The starting design is a 63-residue minibinder that sits against loops of a YbhB/YbcL family Raf kinase inhibitor-like protein from Atribacteria.

Target: MTQMSPFQLQSSSFKNHGTMPIVNTVKGKSLSLPLTWKGSPENTKSFALICIDLNSPLKLITHWIIYNIPANYNELPEGIPVQSFLTDGICQGRNWKREPGYTGPNPPFGKHSYLFKLFALDILIEKDEKMTRKKLLQRMKNHILAETELIGSYPGNPQA

Starting binder: MDYEDLPARERFEVMVAYAKHYFDKEQADLAREAWEFFREATPELSEEELDELRRRYERALGI

Computed backbone of the complex, before any changes:
Amino acid sequence: MTQMSPFQLQSSSFKNHGTMPIVNTVKGKSLSLPLTWKGSPENTKSFALICIDLNSPLKLITHWIIYNIPANYNELPEGIPVQSFLTDGICQGRNWKREPGYTGPNPPFGKHSYLFKLFALDILIEKDEKMTRKKLLQRMKNHILAETELIGSYPGNPQA
Amino acid sequence: MDYEDLPARERFEVMVAYAKHYFDKEQADLAREAWEFFREATPELSEEELDELRRRYERALGI
Repeated sequence: MTQMSPFQLQSSSFKNHGTMPIVNTVKGKSLSLPLTWKGSPENTKSFALICIDLNSPLKLITHWIIYNIPANYNELPEGIPVQSFLTDGICQGRNWKREPGYTGPNPPFGKHSYLFKLFALDILIEKDEKMTRKKLLQRMKNHILAETELIGSYPGNPQA
Repeated sequence: MDYEDLPARERFEVMVAYAKHYFDKEQADLAREAWEFFREATPELSEEELDELRRRYERALGI
């Protein structure tokens, strides 16, 4: 039996498989979610996170790419600025709109699930102002020490 | 019913609706990439059927 990794990702805004707040969606302010994590491997050099829509038939709907998060970080605040290069060497790639940073859910039909996948890496990723999900995945290959995920849904139940 | 469970032509109509929701005319390359994904995911359609649907897709998006 394989030991489960202690590496865990959470948000103060919703529980795993819970409803994402409106402020983090297009109907609100499209602010990135507050995130916290714990239990990363000791030899972690950086973190990367990708947010994707699990239900879109387009398969191209990437909501967030953020990488080179320093190894001593265990959180990201709500509302990360939408720009390619941040303080402390943190970088963001292009979402589905070809813009840097987070863009919130705006599903045209039904409830969608949004996967936030956090990777602990044994490298730093070369900065790229035009970083895409495909490029990031390729550069992370063979460098992923651990991964963890958090799933949010939107919209919520109609009976609120 | 999940998208994946729909017949191919119904999946096409859903895909067109999503593409029109997300892409404007200036994002034709993204719209064409979405078409290629659909084509690869729909092996049950003939090349003739796929050509018909591709033309309809491009017309619907103005590309």

The binder's first helix lays Met15, Ala17, Tyr18, His21 and Tyr22 against a largely hydrophobic surface that includes the target's Pro57, Leu58, Ile61, Trp96, Pro108 and Phe109. Its second helix reaches the target's Lys59, Leu60 and Arg98. All structures and binding effects here are computed estimates, untested by experiment.

Each round is compared with the baseline, the best design so far. Swaps are always in the binder.

## Round 1: positions 23 and 37

The binder's loop residue Phe23 rests on the target's Leu58, and Phe37, in the second helix, on Lys59. What does Phe23Tyr/Phe37Ile do?

The modelled interaction gets much stronger, and both swaps enter the baseline. Tyr23 grazes the target's Ile61 and Trp96, while Ile37 packs against Leu58 and Leu60. The binder's Tyr18 and Tyr22 leave Leu58, and Tyr18 gains a hydrogen bond to the target's Asn55 backbone. Isoleucine may nest well between the leucines, but neither swap can be credited alone.

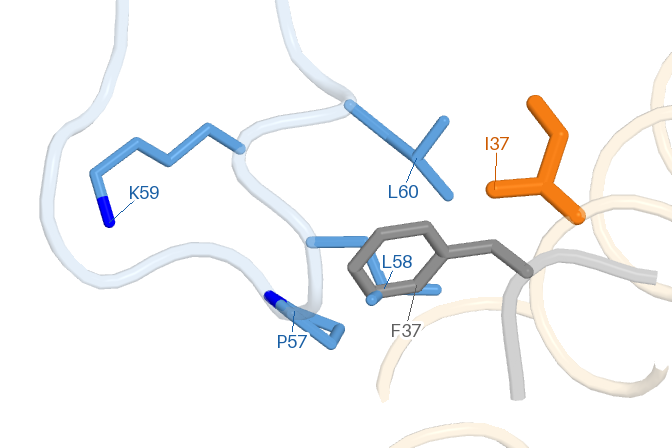
Phe37Ile beside the target's Pro57, Leu58, Lys59 and Leu60, with the old side chain gray, the new one orange and target residues blue. Here and below, any dashes link polar atoms that lie close in one sampled model; the text goes by what most predictions agree on, which may be fewer bonds.

## Round 2: positions 15 and 17

In the first helix, Met15 lies against the target's Pro57 and Leu60, and Ala17 against Phe109. How does Met15Leu/Ala17Glu fare?

It weakens the modelled interaction, so the baseline stands. Both new residues only brush those partners, although the binder's Val14 picks up Pro57. Leucine may lack the reach, or a charge may sit poorly beside Phe109.

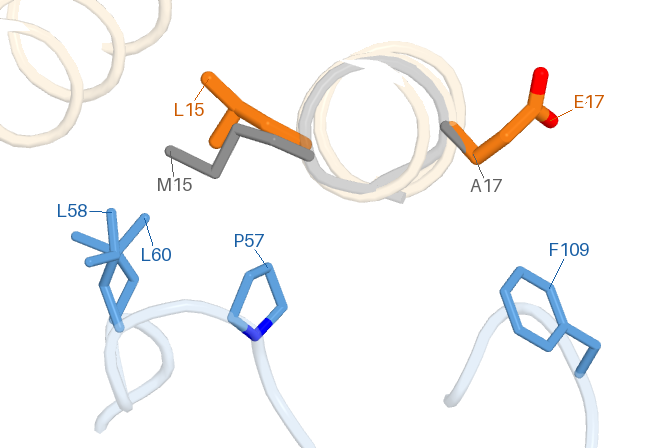
Met15Leu/Ala17Glu with the target's Pro57, Leu58, Leu60 and Phe109.

## Round 3: positions 18 and 23

Tyr18, in the first helix, contacts the target's Ser56, Pro57, Pro108, Phe109 and His112, and hydrogen-bonds to His112 and the Asn55 backbone. Tyr23 grazes Ile61 and Trp96. What follows from Tyr18Glu/Tyr23Phe?

The modelled interaction gets weaker, and the pair is dropped. Glu18 hydrogen-bonds to Ser56 and touches Pro57, Leu58 and Pro108, but loses Asn55, Phe109 and His112. Phe23 returns to Leu58. The missing ring at 18 is a plausible cause, though the reversal at 23 may contribute.

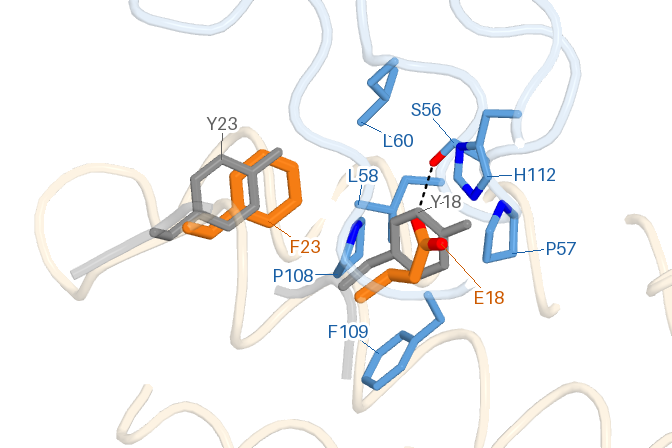
Tyr18Glu/Tyr23Phe among the target's Ser56, Pro57, Leu58, Pro108, Phe109 and His112.

## Round 4: position 22

Tyr22, in the first helix, packs against the target's Ile61, Trp96 and Pro108 and hydrogen-bonds to the Asn106 backbone. What happens with Tyr22Leu?

The modelled interaction is much weaker, and tyrosine stays. Leu22 keeps Ile61 and Trp96 but loses Pro108 and the hydrogen bond. Hydrophobic bulk alone seems insufficient here.

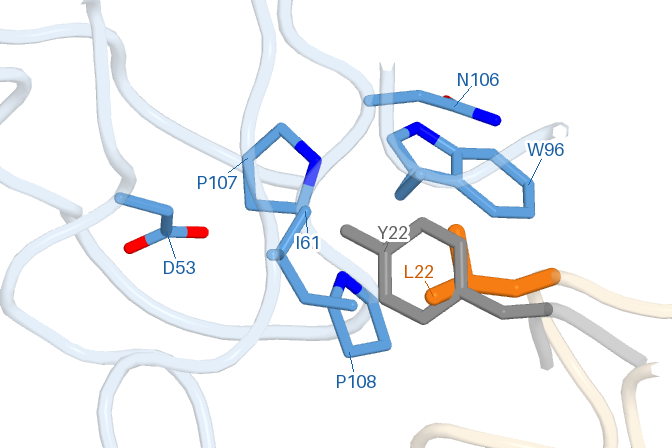
Tyr22Leu with the target's Ile61, Trp96, Asn106 and Pro108.

## Round 5: position 26

Glu26 sits in a binder loop and has no lasting contact with the target. Does Glu26Asp matter?

It makes the modelled interaction much weaker and is set aside. The variant yields no reliable binding arrangement, and the contacts do not explain why.

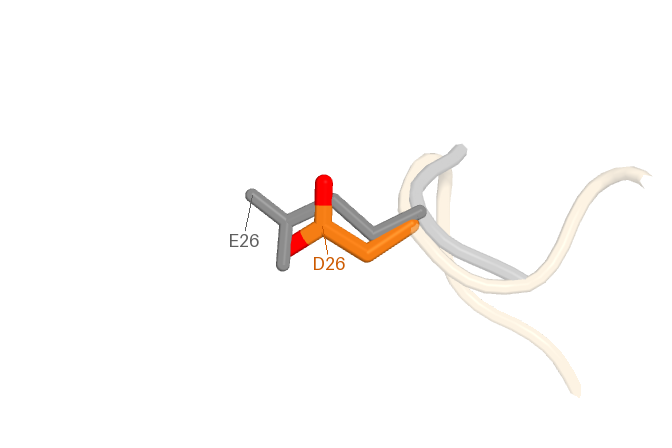
Glu26Asp overlaid on the earlier design's pose, with no target residue near enough to show.

## Round 6: position 35

Trp35, in the second helix, makes no consistent contact with the target. What comes of Trp35Phe?

A stronger modelled interaction results, and the swap is kept. Phe35 also stays clear of the target, but the binder's Val14 now meets Pro57 and its Ala41 meets Leu58. The smaller ring may let the helices settle differently.

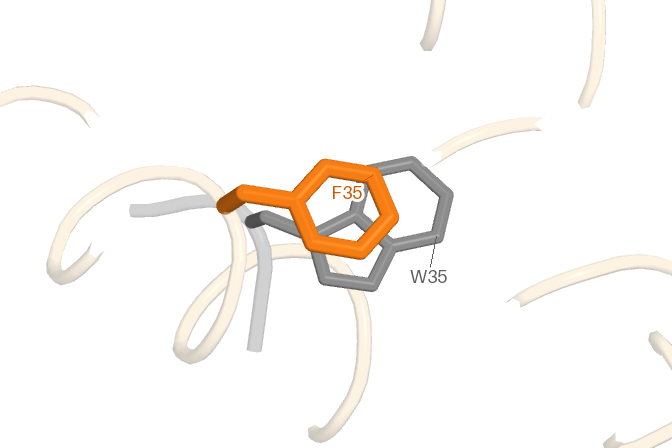
Trp35Phe, with no target residue close enough to draw.

## Round 7: position 18

Tyr18 still spans the target's Ser56, Pro57, Pro108, Phe109 and His112, with hydrogen bonds to Asn55 and His112. What is the effect of Tyr18Met?

The modelled interaction weakens, leaving the baseline unchanged. Met18 lies against Pro57, Leu60 and Ile61, giving up the hydrogen bonds and the Pro108 side of the site. Like glutamate, it apparently cannot replace a broad ring tipped with a hydroxyl.

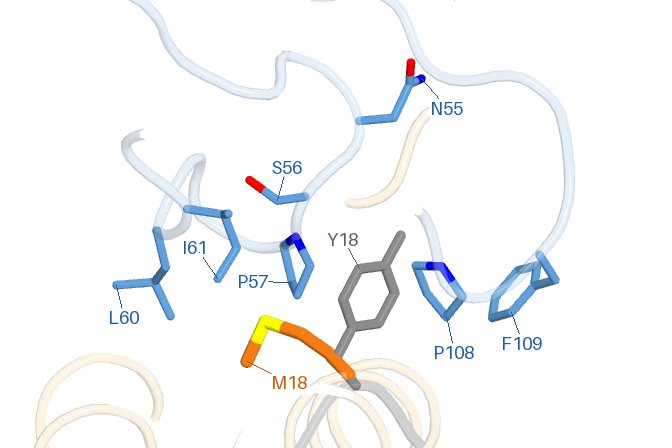
Tyr18Met among the target's Asn55, Pro57, Leu60, Ile61, Pro108 and Phe109.

## Round 8: positions 22 and 23

Tyr22 touches the target's Ile61, Trp96, Pro108 and Asn106 backbone, and Tyr23 now rests on Trp96. Where does Tyr22Ile/Tyr23Phe lead?

It leads to a much weaker modelled interaction and is discarded. No dependable placement of the binder emerges. Losing Tyr22 could be enough, judging by round 4, but the swaps are not separated.

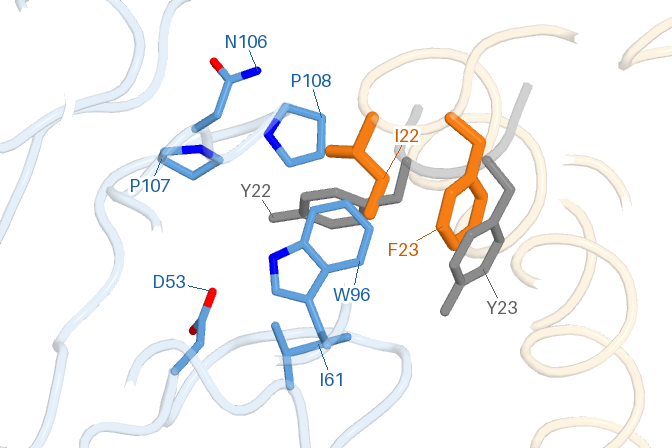
Tyr22Ile/Tyr23Phe near the target's Ile61, Trp96, Asn106 and Pro108.

## Round 9: positions 26 and 27

Neither Glu26 nor its loop neighbour Gln27 touches the target steadily. How does Glu26Asp/Gln27Met turn out?

The modelled interaction strengthens, and both swaps are carried forward. Asp26 remains off the interface, while Met27 brushes the target's Trp96, perhaps offering a useful nonpolar surface. Glu26Asp alone fared far worse in round 5, which points toward Met27, but the baseline has changed since and Gln27Met is not tested alone.

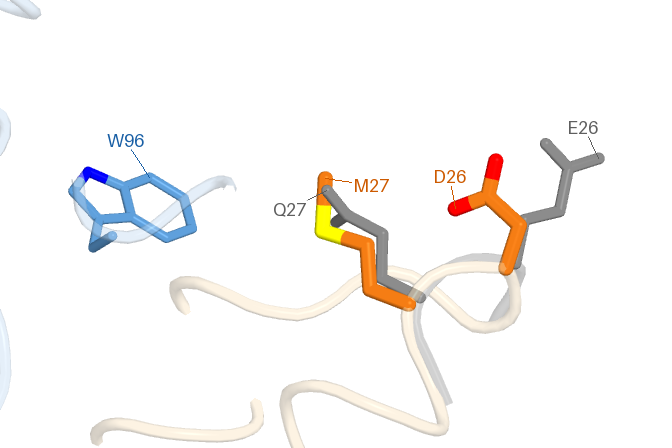
Glu26Asp/Gln27Met with the target's Trp96.

## Round 10: position 22

Tyr22 retains its contacts with the target's Ile61, Trp96, Pro108 and Asn106 backbone. What does Tyr22Leu do on this baseline?

Again the modelled interaction is much weaker, and the swap is rejected. Leu22 touches only Ile61 and Trp96. The binder's Val14, Met15 and Tyr18 also lose Pro57, Leu60 and Asn55, respectively, suggesting that Tyr22 helps seat the whole helix.

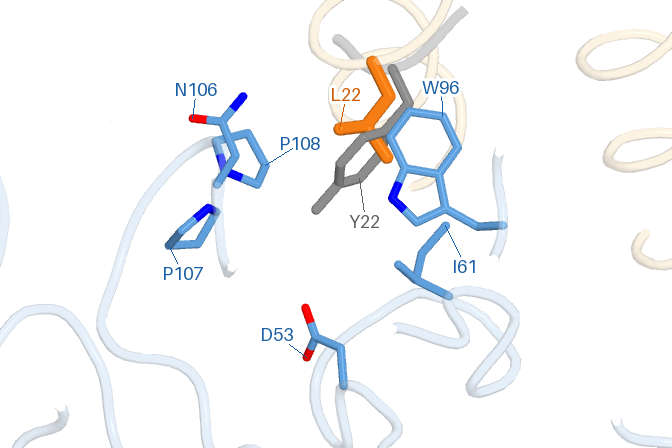
Tyr22Leu beside the target's Ile61, Trp96, Asn106 and Pro108.

## Round 11: position 15

Met15 leans on the target's Pro57 and Leu60. What changes with Met15Phe?

The modelled interaction gets stronger, so Phe15 joins the baseline. Its ring packs against Leu58 and Leu60, although the binder's Val14 loses Pro57 and Tyr18 loses its bond to Asn55. A broad nonpolar face probably covers these leucines better than a slender methionine.

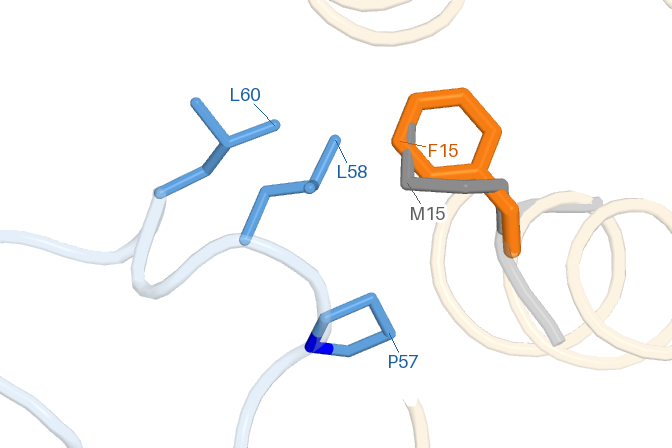
Met15Phe with the target's Pro57, Leu58 and Leu60.

## Round 12: position 3

Tyr3, in the binder's opening loop, covers the target's Pro57 and Leu58. How does Tyr3His compare?

The modelled interaction is weaker, and Tyr3 remains. His3 makes no lasting contact, and the binder's Tyr18 slips off Ser56. The smaller, more polar ring seems a poorer match for this hydrophobic patch.

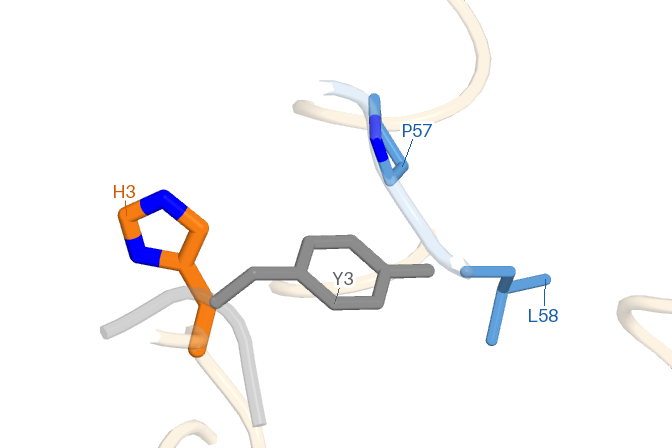
Tyr3His next to the target's Pro57 and Leu58.

## Round 13: position 22

Tyr22 sits among the target's Ile61, Trp96 and Pro108, bonded to the Asn106 backbone. What does Tyr22Asp bring?

The modelled interaction weakens sharply, and the baseline holds. The binder has no convincing placement. Aspartate is probably too short, and burying its charge among nonpolar residues would be costly.

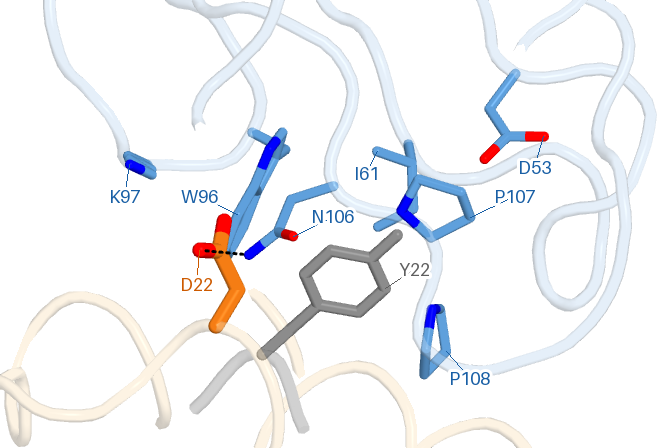
Tyr22Asp with the target's Asp53, Ile61, Trp96, Asn106 and Pro108.

## Round 14: positions 22 and 30

Tyr22 contacts the target's Ile61, Trp96, Pro108 and Asn106, while Leu30, in the second helix, lies along Lys97 and Arg98. What results from Tyr22Phe/Leu30Phe?

The modelled interaction is much weaker, and neither swap is kept. Phe22 holds Ile61 and Trp96 but loses Pro108 and the Asn106 hydrogen bond. Phe30 keeps only Arg98, and the binder's Tyr23 leaves Trp96. The hydroxyl at 22 looks important, though Phe30 may share the blame.

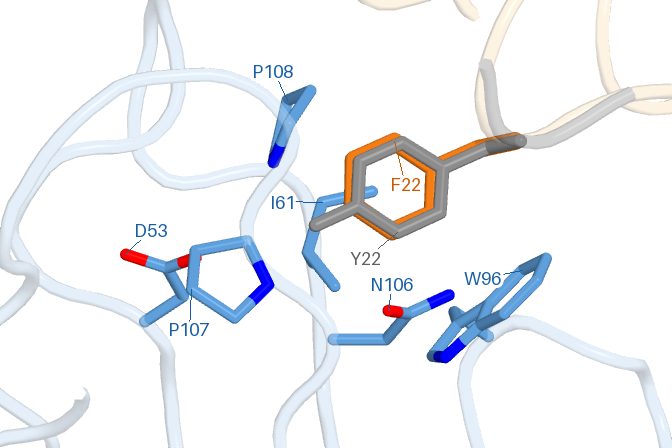
Tyr22Phe near the target's Ile61, Trp96, Asn106 and Pro108.

## Round 15: positions 22 and 23

Both Tyr22 and Tyr23 rest on the target's Trp96, and Tyr22 also reaches Ile61, Pro108 and Asn106. How does Tyr22His/Tyr23Leu perform?

A much weaker modelled interaction rules it out. His22 touches Trp96 and Asn106 without the hydrogen bond, losing Ile61 and Pro108, and Leu23 only skims Trp96. Histidine may be too short to stand in for tyrosine, though Leu23 could add to the loss.

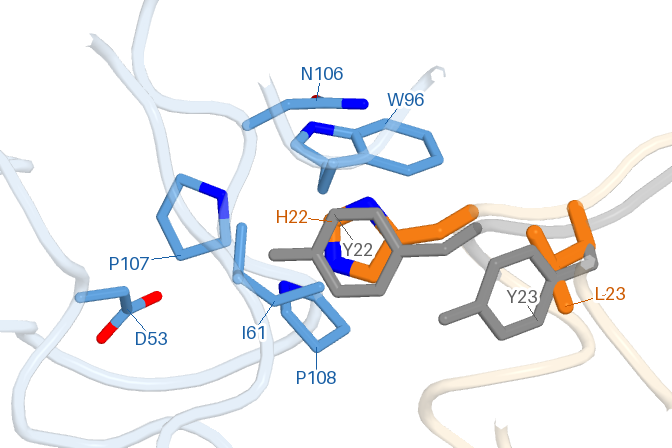
Tyr22His/Tyr23Leu with the target's Ile61, Trp96, Asn106 and Pro108.

## Round 16: positions 3 and 22

Tyr3 covers the target's Pro57 and Leu58, while Tyr22 meets Ile61, Trp96, Pro108 and Asn106. What happens with Tyr3Ile/Tyr22Gly?

The modelled interaction gets much weaker, so both tyrosines stay. No trustworthy pose is found. Glycine would leave the site empty and may loosen the helix, while the part played by Ile3 is unknown.

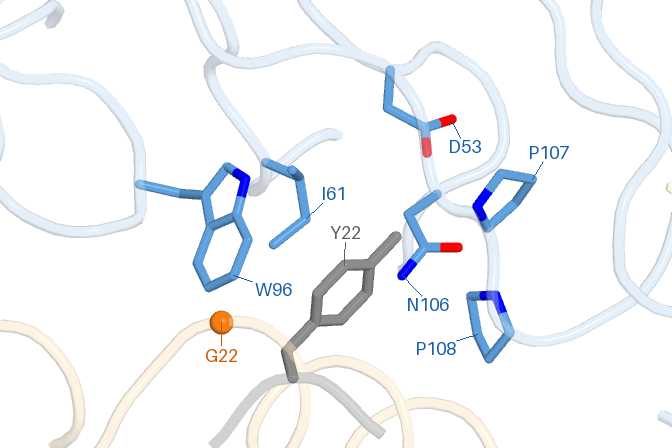
Tyr22Gly beside the target's Ile61, Trp96, Asn106 and Pro108.

## Round 17: position 41

Ala41, in the second helix, tucks against the target's Leu58. What does Ala41Glu do?

It weakens the modelled interaction and is not adopted. Glu41 only grazes Lys59, with no salt bridge, and the binder's Tyr3, Phe15 and Tyr23 lose Leu58, Leu60 and Trp96, respectively. A larger, charged side chain beside Leu58 probably shifts the fit.

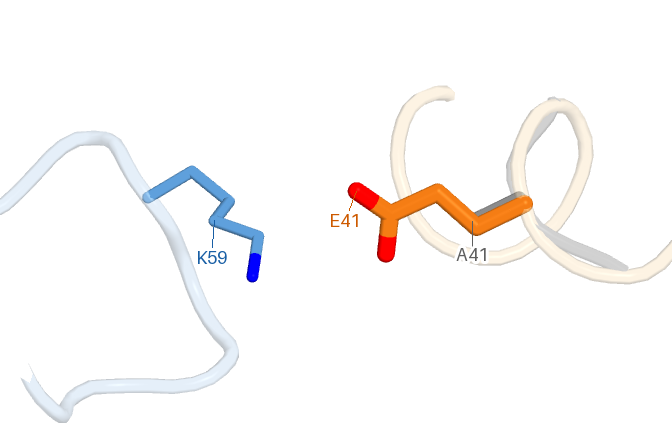
Ala41Glu near the target's Lys59, with the old binder overlaid on the new pose.

## The resulting design

The best design is the round 11 baseline, carrying Met15Phe/Phe23Tyr/Glu26Asp/Gln27Met/Trp35Phe/Phe37Ile. Its modelled interaction is much stronger than that of the starting design, and its interface is predicted with confidence.

Final binder: MDYEDLPARERFEVFVAYAKHYYDKDMADLAREAFEIFREATPELSEEELDELRRRYERALGI

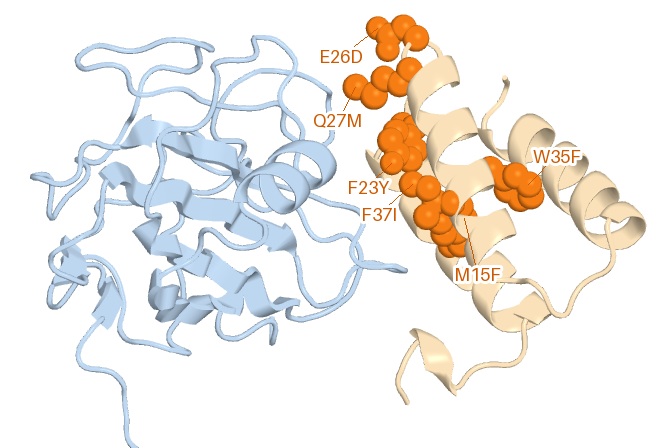
The final complex, with the target pale blue, the binder pale orange and side chains that differ from the start shown as orange spheres.

The predictions favor tyrosine at binder position 22 above all, packed against the target's Ile61, Trp96 and Pro108 and hydrogen-bonded to the Asn106 backbone. Every variant without it fares far worse. They also favor Tyr18, which stretches from the target's Pro57 to Phe109 and hydrogen-bonds to His112.

The target's Pro57, Leu58 and Leu60 appear to want nonpolar cover, supplied by the binder's Tyr3, Phe15, Ile37 and small Ala41. Around this core, the binder's Ala17 meets Phe109, His21 hydrogen-bonds to Asn106, Tyr23 rests on Trp96, Leu30 lies along Lys97 and Arg98, and Glu33 forms a salt bridge with Arg98, though none of these five is tested alone.

The models argue against replacing the tyrosines at 3, 18 and 22 with smaller side chains, and against putting acidic residues on the hydrophobic surface. Positions away from the interface also deserve attention, since Phe35 improves predicted binding without any steady contact with the target.